The starting design is an 87-residue minibinder of four helices, set against a largely helical surface of a transcriptional regulator from an unclassified Roseovarius. The target sequence may represent just one domain of that protein.

Target: MTDVFHALADPTRRDLLDRLFLDGGLTLSELAEGAPMSRQGVAKHIAILEAANLVTTEWEGRNKRHFLNPVPLTGIVHRWVGKFEDARLDALAEFKTRIEPPEKETKRHG

Starting design: PSEEEIRAAFKELGEPMLIHALINLLGIVEGDDGDESDEERREKIRAALQKVNKIKKKKGKPPVSDESIDILVDHFLKKIKEELAAQ

None of these binders has been made or assayed, and both structures and binding effects are computed.

The binder's second helix supplies the core of the interface: L22, I23 and L26 meet a mostly hydrophobic surface that includes target F5, L8, L17, I76, V77 and W80, while binder H20 hydrogen-bonds to target D18. The first helix covers target F84. The fourth gathers around target W80, with binder E83 forming a salt bridge to target R79. Each step mutates the binder, beginning from the running best.

## Step 1: I23, N24, E30 and E83

With I23→A/N24→Q/E30→V/E83→F, the binder is expected to bind less tightly. Alanine gives up the packing of I23 against target R14, L17 and L68, and F83 can form neither the salt bridge to target R79 nor the hydrogen bond to target W80. These losses probably outweigh a new hydrogen bond from Q24 to target D18.

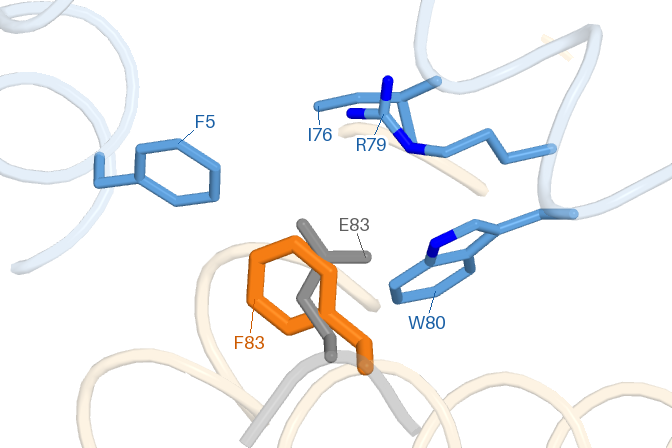
E83→F beside target F5, R79 and W80, with the old side chain gray, the new one orange and target residues blue. These views use one predicted model apiece and draw its polar contacts as dashes; a bond that most other predictions lack is treated as absent in the text.

## Step 2: K79

The predicted affinity of the K79→P variant comes out behind that of the running best. Proline still rests on target W80, but the lysine's hydrogen bond to the target R79 backbone disappears, as does that between binder E83 and target W80. Lacking an amide hydrogen, proline may disturb the fourth helix in this design.

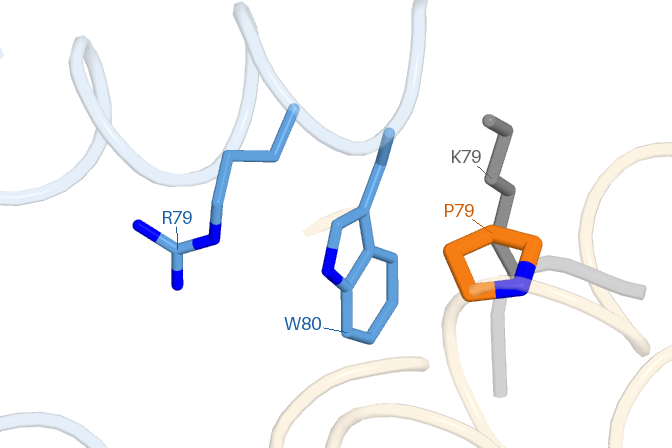
K79→P next to target R79 and W80.

## Step 3: R7, L26, F76 and I80

Computed affinity following R7→V/L26→I/F76→Y/I80→W turns out much lower. Valine loses the hydrogen bond from R7 to the target K83 backbone. The other mutated residues keep their partners, yet binder L25 leaves target W80 and binder V29 leaves target F5. The bulkier fourth-helix side chains may displace these neighbours.

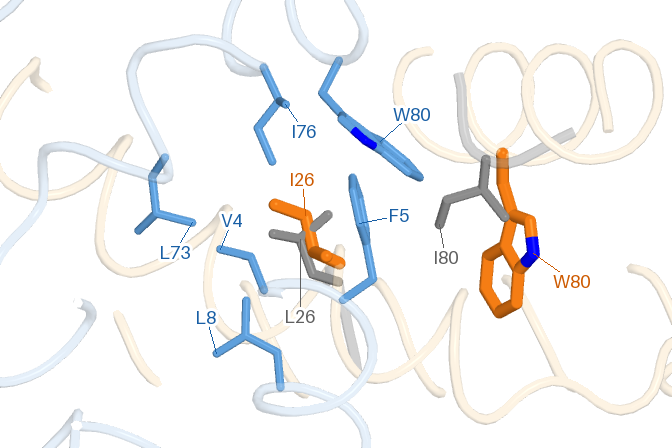
L26→I/I80→W near target F5, L8, I76 and W80.

## Step 4: E3, E30, K79 and E83

Consider E3→D/E30→A/K79→G/E83→D. Relative to the running best, predicted affinity is lowered. Both aspartates preserve their salt bridges, but D83 no longer reaches target F5, and G79 loses the bond to target R79 and only grazes target W80. Thinner packing and glycine's poor helix propensity are plausible causes.

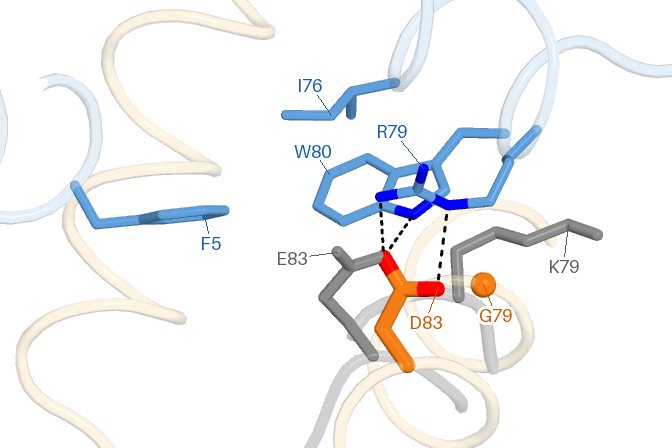
E83→D/K79→G beside target F5, R79 and W80.

## Step 5: P16, L22, L25 and L26

According to the prediction, the P16→I/L22→M/L25→F/L26→N variant binds far worse than the running best. M22 extends to target L73 and I76, whereas N26 withdraws from target I76 and W80 and hydrogen-bonds to the target L8 backbone. That bond may not repay placing a polar amide in hydrophobic surroundings, although the asparagine's effect is not isolated.

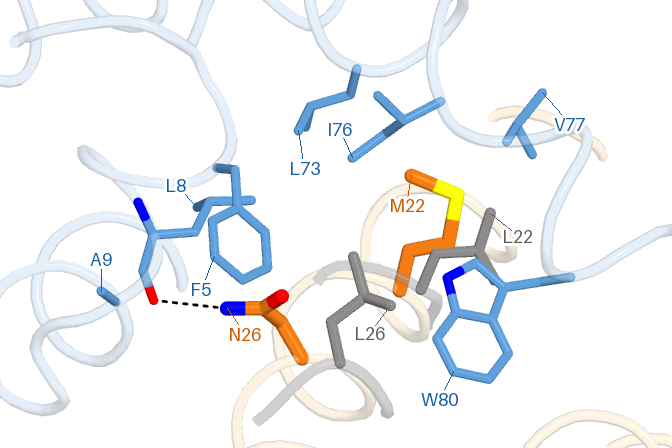
L26→N/L22→M among target F5, L8, I76 and W80, with the old binder superimposed on the new pose.

## Step 6: L26

The single mutation L26→A is predicted to outperform the running best. Alanine retains target F5 and L8 while releasing target I76 and W80, and binder L22 now packs against target I76. A small, nonpolar, helix-favoring residue may let the second helix seat more comfortably. Binder K79 loses its bond to target R79, so that bond appears dispensable. A26 is carried forward.

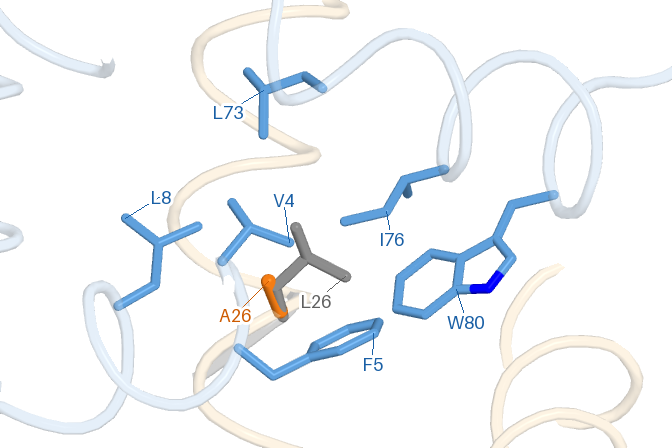
L26→A among target F5, L8, I76 and W80.

## Step 7: E15, N24, I55 and K79

With E15→P/N24→H/I55→L/K79→P, the binder is expected to bind more tightly. P15 removes a negative charge near target E85 and lies against target D90 and E94, plausibly relieving repulsion. H24 keeps the hydrogen bond that N24 now makes to target D18 and adds packing against target R14 and D18. L55 only brushes the target, and P79 stays on target W80. All four mutations are carried forward, so the earlier cost of K79→P is either outweighed or absent here.

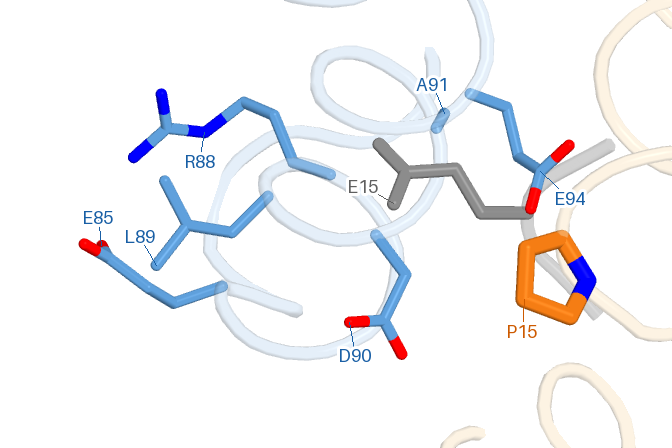
E15→P near target E85, D90 and E94.

## Step 8: I19, A26, I80 and Q87

Set against the running best, the I19→K/A26→T/I80→L/Q87→I variant comes out far behind in predicted affinity. It cannot be placed reliably on the target, so its contacts are unknown. One possible cause is the charge introduced at binder position 19, where isoleucine packs against the nonpolar target residues F21, A91 and F95.

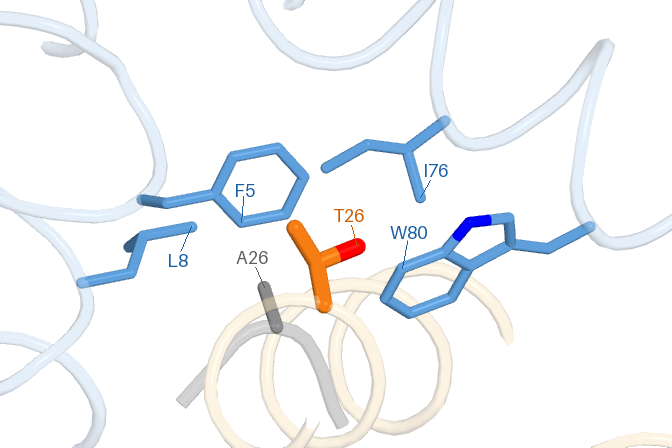
A26→T near target F5 and L8, with the variant superimposed on the earlier design's pose.

## Step 9: I6, V29, E30 and L55

Modelled affinity following I6→L/V29→L/E30→V/L55→A turns out much lower. Despite its greater size, L29 fails to keep the valine's hold on target F5 and W80. V30 trades target H6 for F5, while the contacts of L6 and A55 change little. Loosening at the end of the second helix may contribute.

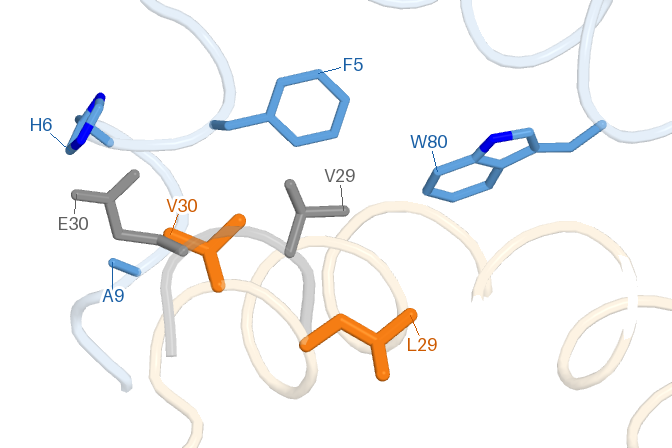
E30→V/V29→L beside target F5, H6, A9 and W80.

## Step 10: I80

Consider I80→E, which sharply lowers predicted affinity relative to the running best. The isoleucine's packing against target W80 is lost, and the glutamate makes only a backbone-to-backbone hydrogen bond with target R79. Because the mutation stands alone, it suggests that hydrophobic cover of the target's indole ring matters and that a carboxylate is a poor substitute.

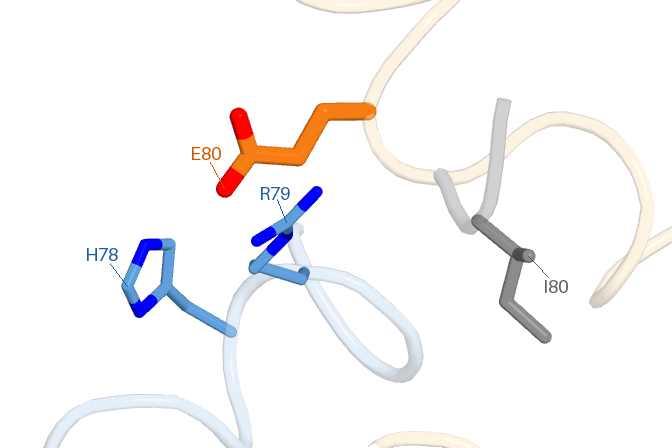
I80→E near target H78 and R79, with the old binder superimposed on the new pose.

## Step 11: E3, P16, I28 and L84

According to the prediction, the E3→D/P16→A/I28→L/L84→I variant binds better than the running best. D3 keeps the salt bridge to target K83, A16 stays against target E94, and neither L28 nor I84 makes lasting target contact. Elsewhere, binder M17, I19 and I23 gain packing while P15 and L18 lose some. The contacts do not clearly explain the improvement. All four mutations are carried forward.

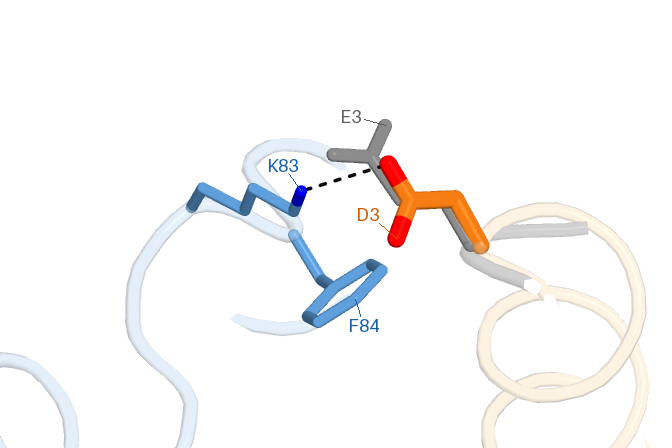
E3→D beside target K83 and F84.

## Step 12: A26, E30, L55 and I80

The set A26→L/E30→A/L55→I/I80→V is predicted to underperform the running best by a wide margin. L26 regains target I76 and W80, contacts that brought no net advantage earlier. A30 loses a hydrogen bond to target H6, I55 leaves target F21, and V80 offers target W80 a smaller side chain. Several costs probably accumulate.

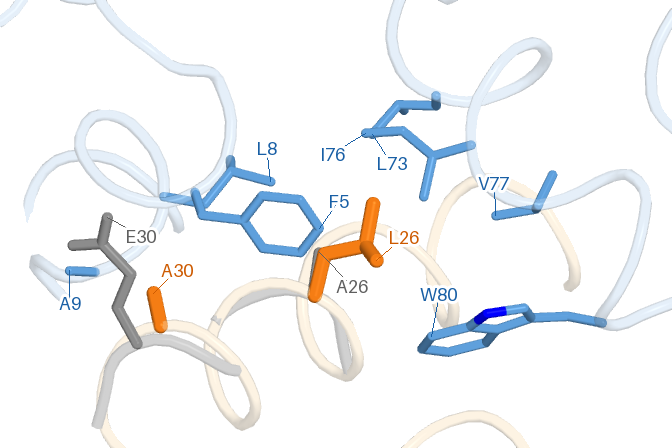
A26→L/E30→A among target F5, A9, I76 and W80.

## Step 13: I6, H24, E30 and F76

With I6→E/H24→F/E30→P/F76→L, the binder is expected to bind less tightly. F24 cannot hydrogen-bond to target D18, and P30 forfeits the bond to target H6. L76 remains on target W80, while E6 places a charge against target F84. Both the lost bonds and this mismatch could contribute.

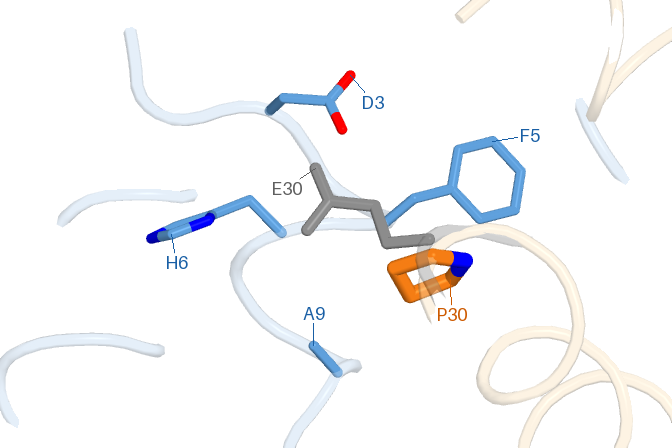
E30→P near target F5, H6 and A9.

## Step 14: F10, A26, H75 and E83

The computed affinity of the F10→L/A26→L/H75→F/E83→D variant comes out behind that of the running best. L10 falls short of target V81, and F75 lacks the histidine's hydrogen bond to the target W80 backbone. D83 preserves the glutamate's contacts, so these losses and the renewed bulk of L26 against target I76 and W80 are likelier causes.

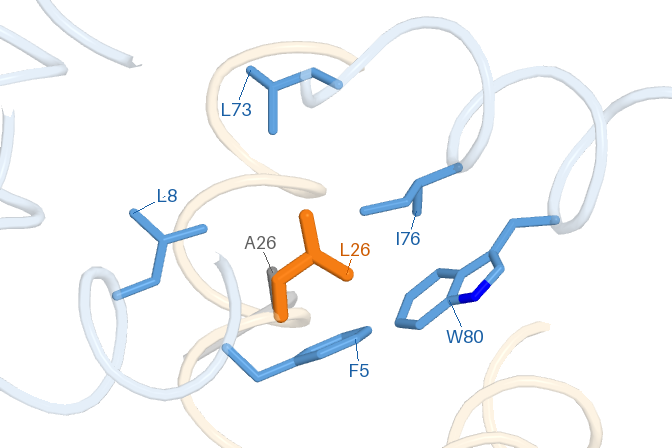
A26→L among target F5, L8, I76 and W80.

## Step 15: A16, L25, E30 and I80

Predicted affinity following A16→V/L25→F/E30→V/I80→T turns out much lower. V16 adds contact with target F21 and F25 stays on target W80, but V30 loses the bond to target H6 and the smaller, polar T80 no longer engages the target consistently. Uncovering target W80 is again a plausible cause.

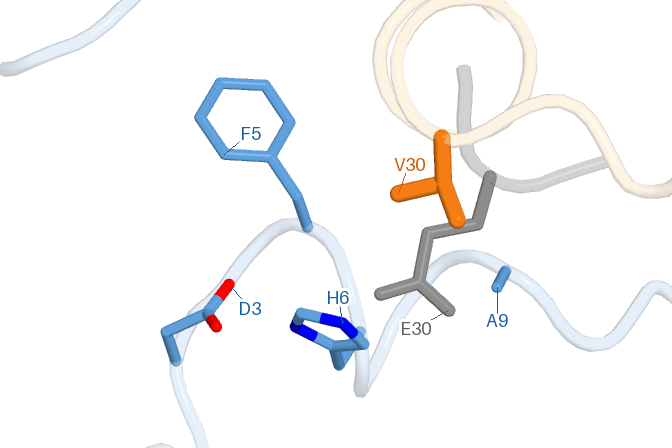
E30→V near target F5, H6 and A9.

## Step 16: I6, R7, F10 and E83

Consider I6→E/R7→M/F10→H/E83→I. Relative to the running best, modelled affinity is greatly lowered. E6 gains a salt bridge to target K83, but I83 surrenders the salt bridge to target R79 and the hydrogen bond to target W80. E6 and H10 also make the surroundings of target F84 more polar, which probably suits its ring poorly.

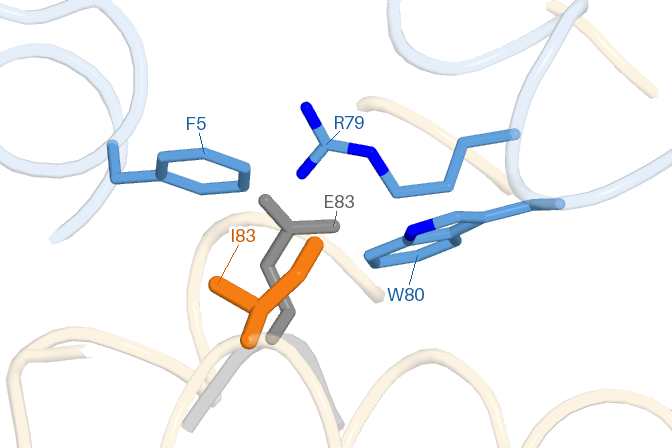
E83→I beside target F5, R79 and W80.

## The resulting design

The best design overall comes from step 11 and is predicted to bind far better than the start, with a confidently modelled interface. It carries E3→D/E15→P/P16→A/N24→H/L26→A/I28→L/I55→L/K79→P/L84→I.

Final design: PSDEEIRAAFKELGPAMLIHALIHLAGLVEGDDGDESDEERREKIRAALQKVNKLKKKKGKPPVSDESIDILVDHFLKPIKEEIAAQ

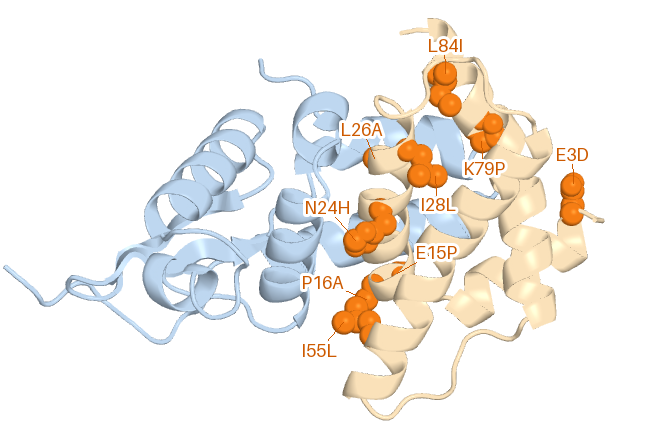
The whole final complex, with the target pale blue, the binder pale orange and side chains that differ from the start shown as orange spheres.

The predictions favor hydrophobic cover fitted closely to the target's aromatic residues: binder L25, V29, F76 and I80 around target W80, and binder I6 and F10 over target F84, with binder I19, L22 and I23 packing along the centre. The clearest evidence, from single mutations, favors alanine over leucine at binder position 26 and isoleucine over glutamate at 80. Every variant replacing I80 fares far worse.

Less certainly, since these positions change only in groups, the predictions favor specific polar pairs: binder H24 with target D18, binder E30 with target H6, binder H75 with the target W80 backbone, and binder E83 with target R79 and W80. They also lean toward an uncharged binder residue 15 beside the target's acidic patch. They disfavor designs that put polar side chains on hydrophobic surfaces, trade these hydrogen bonds for nonpolar contact, or add bulk at position 26, even where that bulk touches more of the target.